# Editing a minibinder against restriction endonuclease subunit S

The target is bacterial restriction endonuclease subunit S.

Target sequence: MSDNKTCNTKKNQIVKLGDILEVLTDYHSNGSYKTLKENVTLLEQPNFAIMIRTTNFEKNDFRKNLIYINQQAYNFLSKSKVLHQDILINKIANAGAVYFMPRLDKPVSLGMNLFLLRIKKTIISILFFTY

Starting binder sequence: RRYRFVVIESRNPRRAILLAIATAAARIALDGEDSGEPVFEPPSDEFVVIPDDYDEDEGIYRVYLGEGPSPEEAVRIIRRQIRRYRRRRRRRR

The predicted pose of the binder on its target:
Amino acid sequence: MSDNKTCNTKKNQIVKLGDILEVLTDYHSNGSYKTLKENVTLLEQPNFAIMIRTTNFEKNDFRKNLIYINQQAYNFLSKSKVLHQDILINKIANAGAVYFMPRLDKPVSLGMNLFLLRIKKTIISILFFTY
Amino acid sequence: RRYRFVVIESRNPRRAILLAIATAAARIALDGEDSGEPVFEPPSDEFVVIPDDYDEDEGIYRVYLGEGPSPEEAVRIIRRQIRRYRRRRRRRR
């Protein structure tokens, strides 16, 4: 005899973090300290890509006080290119602030004080109910 | 290794789940950075419990984050910790 159709057993899923993440990385995954200094120059004037930083989120400023990098540096930092809806994590100890990457009208590269986290697209549709 | 138990609360269930995942990832990434190894690969030891724990009085979803030495053992540990947490909350009311 089947009874309770509302037993919600699917809501109590235990998942391994490694099975749900596509990306977990940072700036330093792209090379040694020396190599990064040789290939990446931070620019205050507009250029190919924005280097997203914790201060952009803390000050809610994605327009006026941006740091940029040229296309060579953007391509060099290949492991930490940032997409819309990526999750960014402040490296400051304990709880670490969590940011959600907004849409910007330039390519985005990850700043030094952040981790980049991206959930697999197939996992997102499984884990979230439509609301 | 000590097995952590974290409770994450939000009025938005999607945010609760994302925050739990981000919290787990942040802890593993910070542990890796302290060891001097770059974090290239997804971690394997942290687990996320998808919420079915809605507090109607407060309008809050709870997501539980825990650990274990294997998937099967983690399930038992986390479920025990959730039951213990729920009993403590009822006593405070």
């Amino acid at each position: 005899m089947s009874d309770n159709k509302t037993c919600n057993t699917k809501k109590n899923q235990i998942v391994k973090l490694g099975d749900i993440l596509e990306v977990l990385t940072d700036y330093h995954s792209n090379g040694s300290y020396k190599t990064l200094k040789e290939n990446v120059t931070l620019l205050e004037q507009p250029n190919f890509a924005i280097m997203i930083r914790t201060t952009n989120f803390e000050k809610n400023d994605f327009r006026k006080n941006l740091i940029y990098i040229n296309q060579q540096a953007y391509n060099f930092l290949s492991k930490s290119k940032v997409l819309h809806q990526d999750i960014l994590i402040n490296k400051i100890a304990n709880a670490g602030a969590v940011y959600f990457m907004p849409r910007l009208d330039k390519p985005v590269s990850l700043g030094m004080n952040l981790f980049l986290l991206r959930i697999k697209k197939t996992i997102i549709s499984i884990l979230f109910f439509t609301y | 290794r000590r097995y952590r138990f974290v409770v994450i609360e939000s009025r938005n269930p999607r945010r609760a789940i994302l925050l739990a995942i981000a919290t787990a990832a942040a802890r593993i990434a910070l542990d890796g950075e302290d060891s001097g190894e770059p974090v290239f690969e997804p971690p394997s030891d942290e687990f996320v419990v998808i919420p079915d724990d809605y507090d109607e009085d407060e309008g809050i979803y709870r997501v539980y984050l825990g650990e274990g030495p294997s998937p099967e053992e983690a399930v038992r540990i986390i479920r025990r910790q959730i039951r213990r947490y729920r009993r403590r909350r009822r006593r405070r009311r």

All structures and binding effects described here are computed predictions, not experimental measurements.

## Trial 1

Ala29→Phe + Phe47→Gln + Asp52→Asn, in the binder's first helix, second strand and third strand respectively, is predicted to be harmful. The edits add an aromatic ring, remove another and neutralize a charge. Neither the starting binder nor this variant docks convincingly, so there are no reliable contacts to explain the result. The starting binder remains the parent sequence.

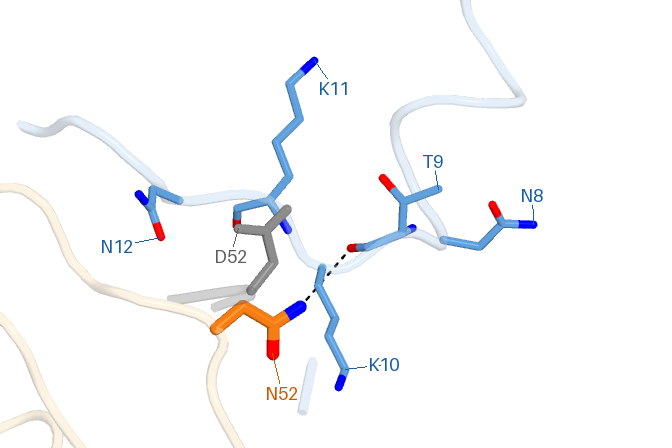
Asp52→Asn with target Asn8, Thr9, Lys10, Lys11 and Asn12, showing the old side chain in gray, the new one in orange and the target's residues in blue. The close-ups each come from a single predicted structure, whose polar contacts are dashed; only those that persist from model to model count as bonds in the text.

## Trial 2

Thr23→Lys + Val48→Leu is predicted to stabilize the complex, and the variant becomes the parent sequence. The binder now has a credible placement. Leu48, in its second strand, makes a backbone hydrogen bond with target Val15, as neighboring strands in a sheet do. Lys23, in the first helix, finds no lasting partner. Strand pairing may help locate the binder, but it needs no particular side chain, and neither edit can be credited alone.

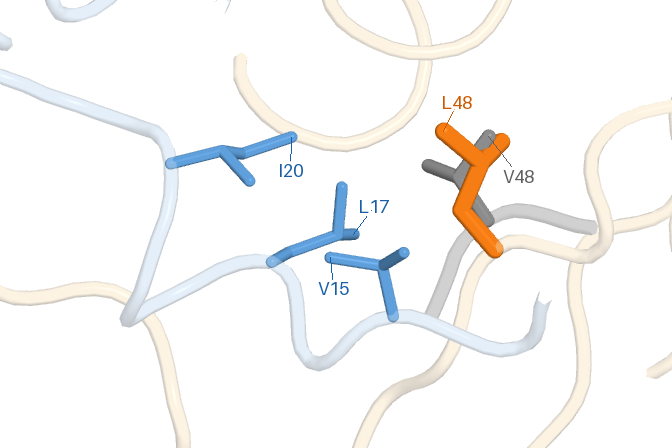
Val48→Leu with target Val15, Leu17 and Ile20.

## Trial 3

Lengthening a binder loop residue with Asp45→Glu is predicted to destabilize the complex. Asp45 has no consistent contact, and Glu45, with the same charge, only grazes target Val15, Lys16 and Leu17. Binder Pro43 comes to rest on target Leu17, while binder Val49 loses its packing against target Ile14. That shift along the strand may be the cost. The edit is dropped.

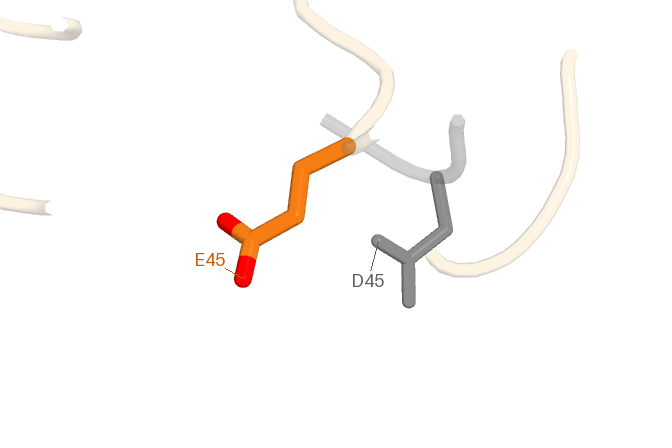
Asp45→Glu, with no target residue near enough to be drawn.

## Trial 4

Pro43→Ala + Phe47→Trp + Asp52→His is predicted to be advantageous, and all three edits enter the parent sequence. In the binder's second strand, Phe47 lies against target Ile14 and Lys16, whereas the broader Trp47 covers Val15 and Lys16. In the third strand, Asp52 only brushes target Lys11 and Asn12, whereas His52 packs against Tyr131. Loop residue 43 gives up a faint contact with target Gly18.

Elsewhere, binder Val49, Ile82 and Arg86 engage target Thr9, Cys7 and the Lys5 backbone, respectively, while binder Arg14 lets go of target Tyr131. The new rings plausibly offer better packing surfaces, though their contributions cannot be separated.

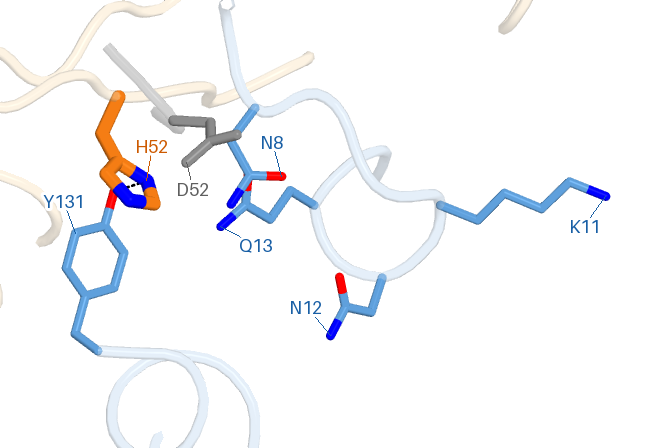
Asp52→His with target Asn8, Lys11, Asn12, Gln13 and Tyr131.

## Trial 5

Val39→Ile, in a binder loop, is predicted to be harmless, with no real gain. Valine skims target Leu24, Thr25, Asp26 and Phe115, and the longer isoleucine settles against Leu24 and Phe115. The hydrophobic match is sensible but seems to matter little here. The parent sequence keeps Val39.

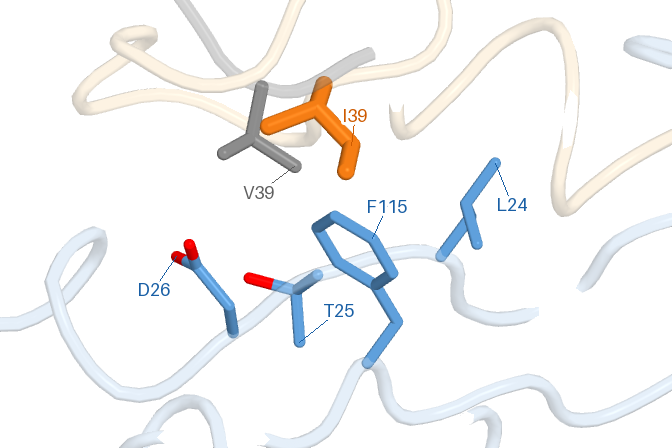
Val39→Ile with target Leu24, Thr25, Asp26 and Phe115.

## Trial 6

Arg15→Met + Ala22→Glu + Asp45→Glu is predicted to be severely damaging and is discarded. In the parent sequence, the first helix lays Arg15 on target Phe100 and Ala22 on target Ile87 and Val98, while loop residue Asp45 grazes target Lys16. The variant has no trustworthy docking at all. Forcing a carboxylate into the hydrophobic site at position 22 is a likely cause, although the other edits may contribute.

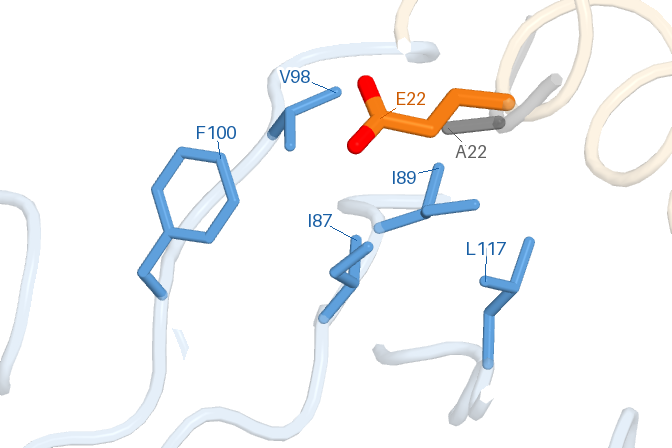
Ala22→Glu with target Ile87, Ile89, Val98, Phe100 and Leu117.

## Trial 7

The pair Leu30→Phe + Leu48→Phe is predicted to be tolerated, without benefit. In the first helix, Phe30 keeps leucine's contact with target Phe115 and also reaches Lys91 and Ala95. In the second strand, Phe48 preserves the backbone bond to target Val15 and the packing on Leu17.

The backbone of binder Ser44 gains a hydrogen bond to target Lys16, and binder Val49 leaves target Thr9. Binder Glu33 loses both its salt bridge to target Lys91 and its unfavorable closeness to Asp26. Gains and losses may simply cancel. The parent sequence retains both leucines.

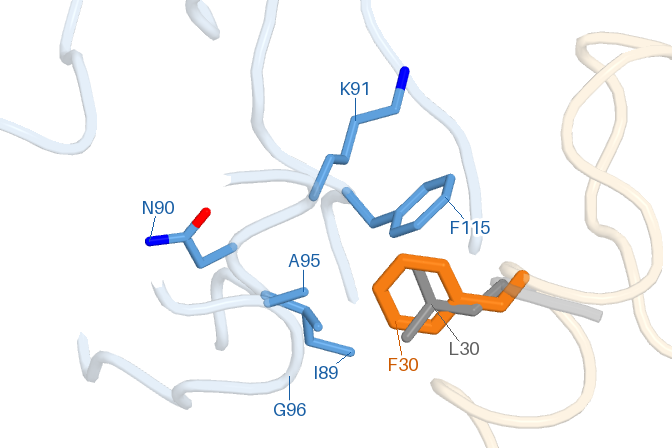
Leu30→Phe with target Ile89, Asn90, Lys91, Ala95, Gly96 and Phe115.

## Trial 8

Ala22→Ile + Leu48→Met is predicted to destabilize the complex greatly, so neither edit is kept. Met48 reproduces leucine's strand contacts with target Val15 and Leu17. Ile22 adds target Leu117 to alanine's partners, Ile87 and Val98. However, its helix neighbors Arg15 and Leu18 lose target Phe100, and Leu19 loses target Val98.

The branched side chain probably props the helix away from the surface. Together with trial 6, this suggests that position 22 needs to be small, though neither substitution is tested alone.

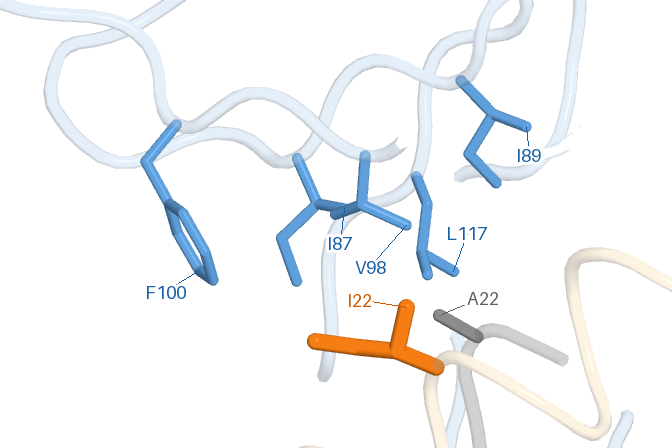
Ala22→Ile with target Ile87, Ile89, Val98, Phe100 and Leu117.

## Trial 9

Arg15→Leu + Trp47→Leu + Val75→Trp is predicted to be very harmful, and the parent sequence stands. Leu15, in the first helix, still rests on target Phe100. Leu47, in the second strand, keeps target Lys16 but gives up Val15. In the second helix, Trp75 merely brushes target Asn12 and Ile14, much as valine does Thr9 and Ile14.

Binder Glu46 gains a backbone bond to target Leu17, but binder Val49 loses target Thr9, and binder Pro51 and Ile82 lose target Cys7. Reduced coverage at 47 or crowding at 75 could account for the decline.

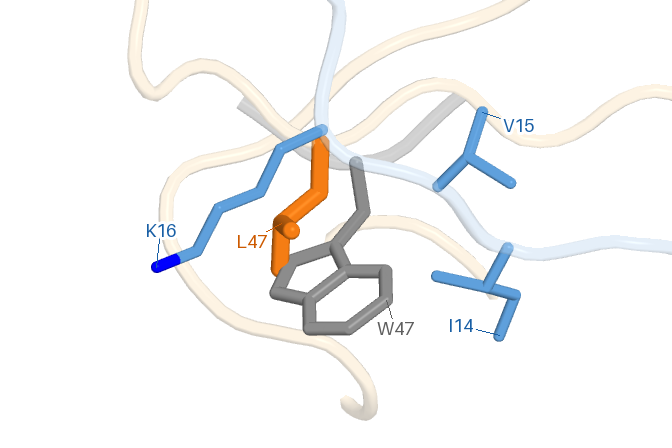
Trp47→Leu with target Ile14, Val15 and Lys16.

## Trial 10

The charge reversal Arg14→Glu, in the first helix, is predicted to be harmless. Both side chains pack against target Phe128, which suggests that the contact uses their aliphatic stems and cares little about the charge at the tip. With nothing gained, Arg14 stays.

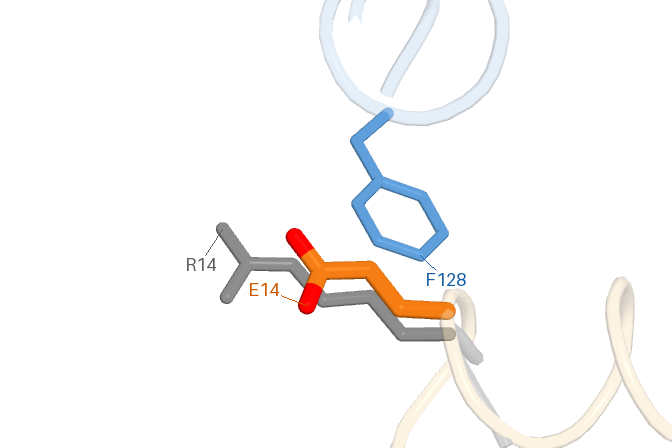
Arg14→Glu with target Phe128.

## Trial 11

Ala25→Val is predicted to stabilize the complex and joins the parent sequence. Alanine in this turn of the first helix packs against target Leu117, and valine reaches Leu24 as well. Binder Ile50 also gains target Leu127, while binder Ile82 leaves target Cys7. As this is a lone edit, the credit is clear, and the likely reason is that the added methyl groups fill spare room between the target leucines.

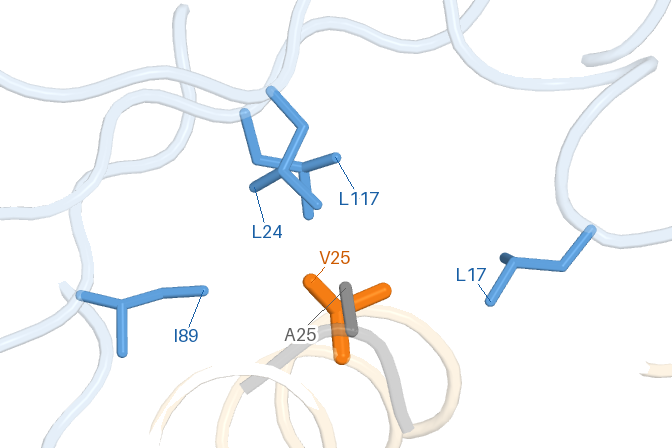
Ala25→Val with target Leu17, Leu24, Ile89 and Leu117.

## Trial 12

On the Val25 background, Arg14→Glu is again predicted to be tolerated, with essentially no change. The helix keeps its contact with target Phe128 through either residue. Binder Ile82 regains target Cys7 and binder Pro51 loses target Thr9, an apparently unimportant exchange along the target's N-terminal loop. The edit is not adopted.

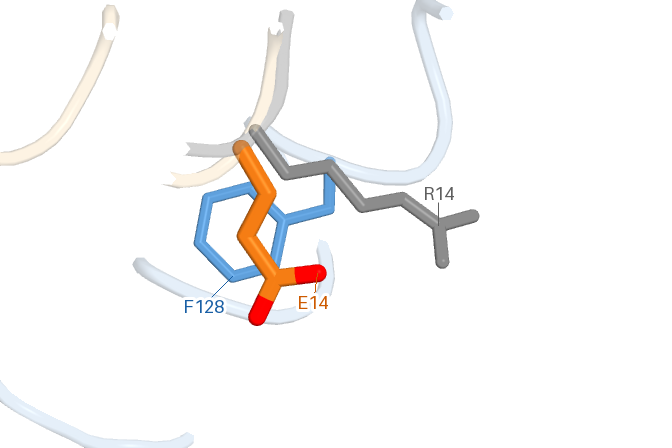
Arg14→Glu with target Phe128.

## Trial 13

Asp45→Glu + Asp53→Glu is predicted to leave the complex about as stable as before. Loop residue 45 loses its glancing contact with target Lys16. In the third strand, Asp53 packs against target Thr6, whereas Glu53 only skims Asn4 and Cys7. Binder Ile82 picks up target Cys7, and binder Val39 loses target Phe115.

These contacts look peripheral, and the predicted cost of Glu45 in trial 3 may depend on context. Both aspartates remain in the parent sequence.

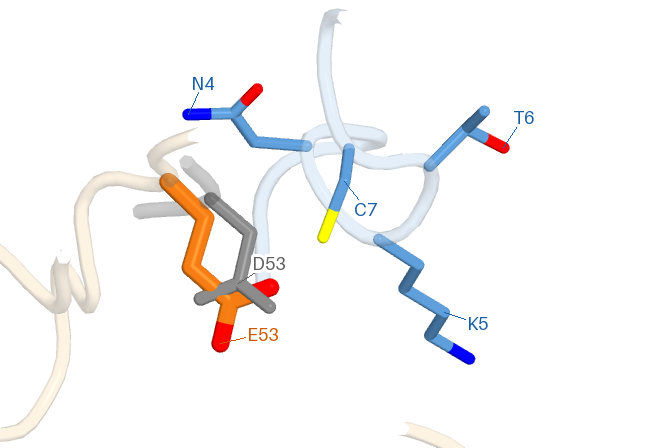
Asp53→Glu with target Asn4, Lys5, Thr6 and Cys7.

## Trial 14

Glu46→Met + Val49→Leu is predicted to be damaging and is set aside. Glu46, in the loop leading into the second strand, makes a backbone hydrogen bond with target Leu17, but Met46 only grazes Val15, Lys16 and Leu17. Within the strand, Val49 packs against target Ile14, while Leu49 lies against the polar Asn12 instead. Binder Val39 also loses target Phe115.

The strand pairing appears to fray, perhaps partly because β-branched valine suits an extended backbone better than leucine does.

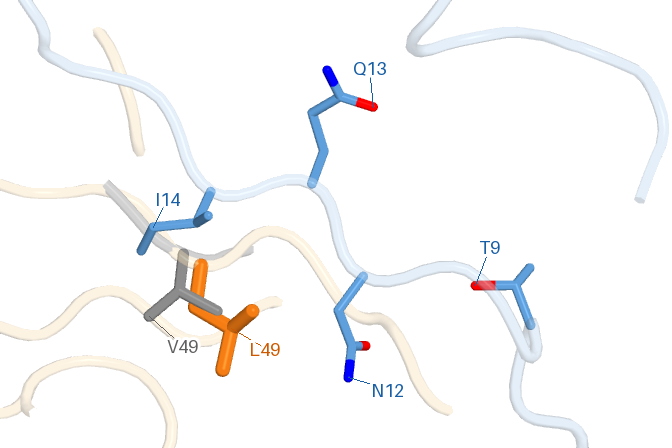
Val49→Leu with target Thr9, Asn12, Gln13 and Ile14.

## Trial 15

Together, His52→Met + Arg86→Asp is predicted to be harmless but no improvement. In the current parent sequence, strand residue His52 makes a backbone bond with target Asn8, while Met52 packs against Tyr131. In the second helix, Arg86 brushes target Thr6 and Cys7, and Asp86 just reaches Asn4, so its charge probably matters little.

Binder Glu33 and Phe40 gain packing on target Lys91 and Asp26, respectively. Binder Ile50 trades packing on target Leu127 for a backbone hydrogen bond to Tyr131. The changes appear to balance, and neither edit is carried forward.

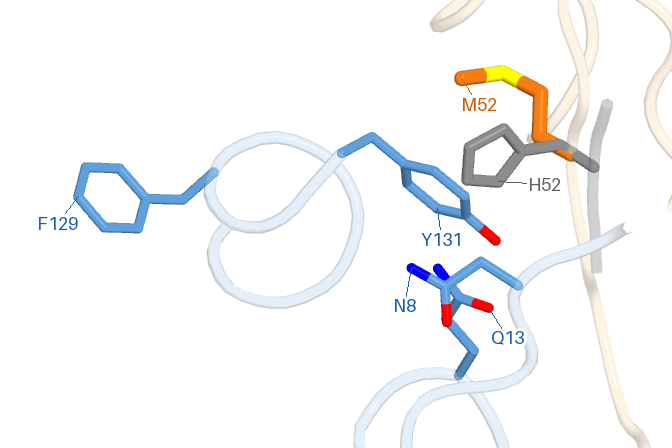
His52→Met with target Asn8, Gln13, Phe129 and Tyr131.

## Trial 16

Ile28→Leu + Ile50→Arg is predicted to destabilize the complex drastically. Ile28, in the first helix, has only a faint contact with target Leu17. Ile50, just past the second strand, both pairs its backbone with target Gln13 and packs against Leu127. The variant can no longer be placed reliably. A long, charged arginine in that hydrophobic spot is the likelier culprit, though Leu28 cannot be cleared. Both isoleucines stay.

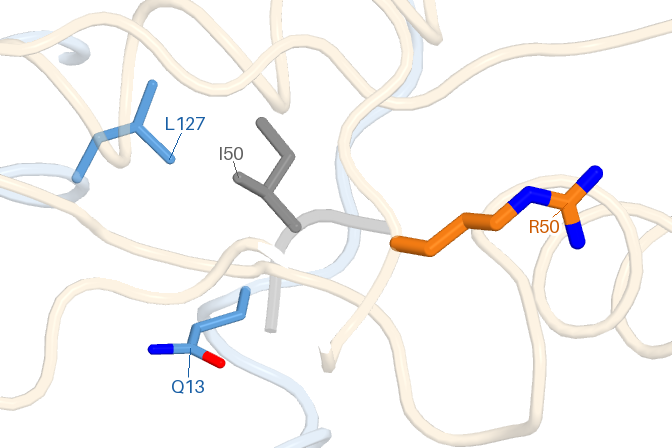
Ile50→Arg with target Gln13 and Leu127, the variant superposed on the earlier design's pose.

## Trial 17

Val39→Gln is predicted to be tolerated, bringing no advantage. Here the loop valine packs against target Leu24 and Phe115, whereas the polar glutamine holds no stable contact. Binder Arg14 gains a hydrogen bond to the backbone of target Phe128. Since neither strengthening this packing in trial 5 nor removing it now has much effect, position 39 seems dispensable. The parent sequence is unchanged.

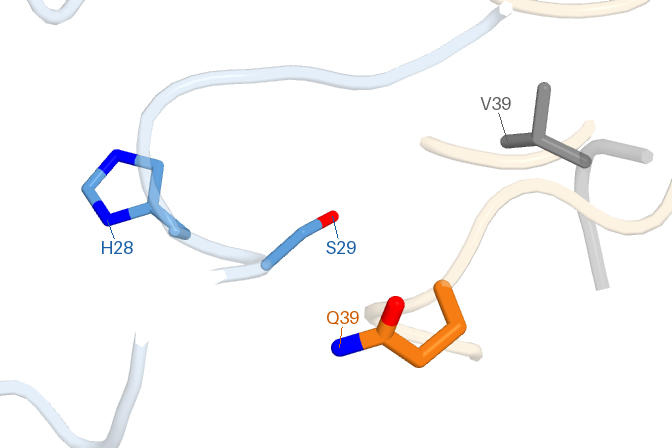
Val39→Gln with target His28 and Ser29, the old binder superposed on the new pose.

## Trial 18

Arg14→Glu + Ala26→Gly, both in the first helix, is predicted to be helpful, and both edits are kept. Glu14 packs against target Phe128 just as arginine does. Ala26 packs against target Ile89, which Gly26 only grazes, but binder Lys23 now lies on target Val98 and binder Glu33 on target Lys91.

Glu14 alone makes little difference to this same parent sequence in trial 12, which points to Gly26, by itself or in combination. Glycine normally costs helix stability, but losing the methyl group may let this helix sit closer to the target.

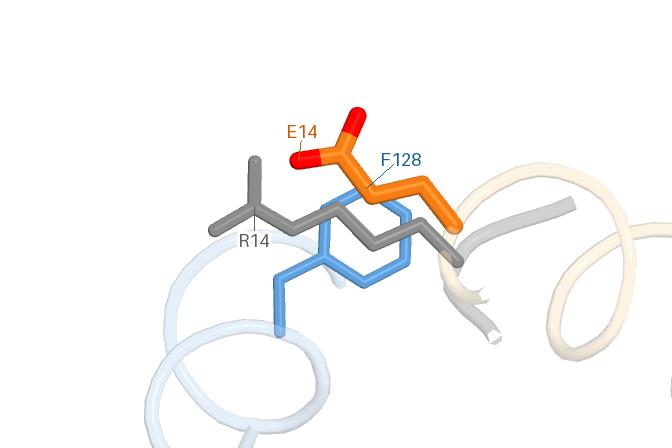
Arg14→Glu with target Phe128.

## The resulting design

The best design is the variant from trial 18, predicted to form a far more stable complex than the starting binder, with a well-defined interface. It carries Arg14→Glu + Thr23→Lys + Ala25→Val + Ala26→Gly + Pro43→Ala + Phe47→Trp + Val48→Leu + Asp52→His.

Final binder sequence: RRYRFVVIESRNPERAILLAIAKAVGRIALDGEDSGEPVFEPASDEWLVIPHDYDEDEGIYRVYLGEGPSPEEAVRIIRRQIRRYRRRRRRRR

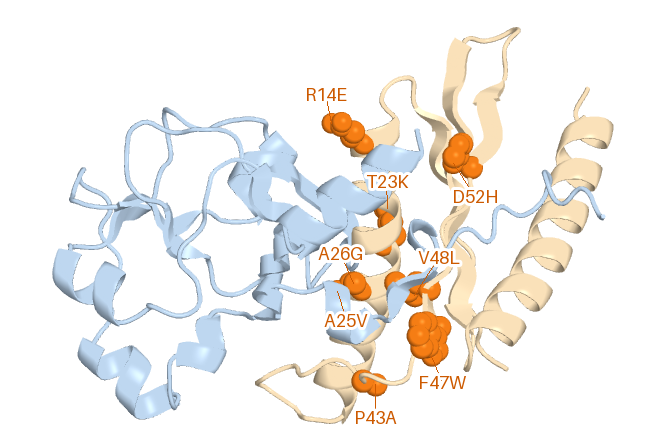
The whole final complex, with the target in pale blue, the binder in pale orange and side chains that differ from the start as orange spheres.

## What this target wants from a binder

The predictions favor a helix fitted closely to the target's hydrophobic face. Binder Ile17, Leu18 and Ile21 cover target Leu127, Phe128, Phe100, Ile87, Ile20 and Ile119, and Leu30 reaches target Phe115. Size matters along this helix: alanine is favored at 22, valine at 25 and probably glycine at 26. Position 14 accepts either charge, while binder Glu33 forms a salt bridge with target Lys91.

They also favor an extended segment pairing with the target's backbone, through binder Glu46, Leu48 and Ile50 opposite target Leu17, Val15 and Gln13. The preferred side chains are a broad aromatic at 47, a hydrophobic one at 48, and β-branched ones at 49 and 50. Binder His52, Tyr61 and Val63 gather around target Tyr131, and methionine also appears acceptable at 52.

The changes to avoid, inferred mostly from combined edits, are bulk or charge at binder position 22, charge at 50, and anything that loosens the strand pairing. Edits at the fringe, at binder positions 39, 53 and 86, are predicted to offer little.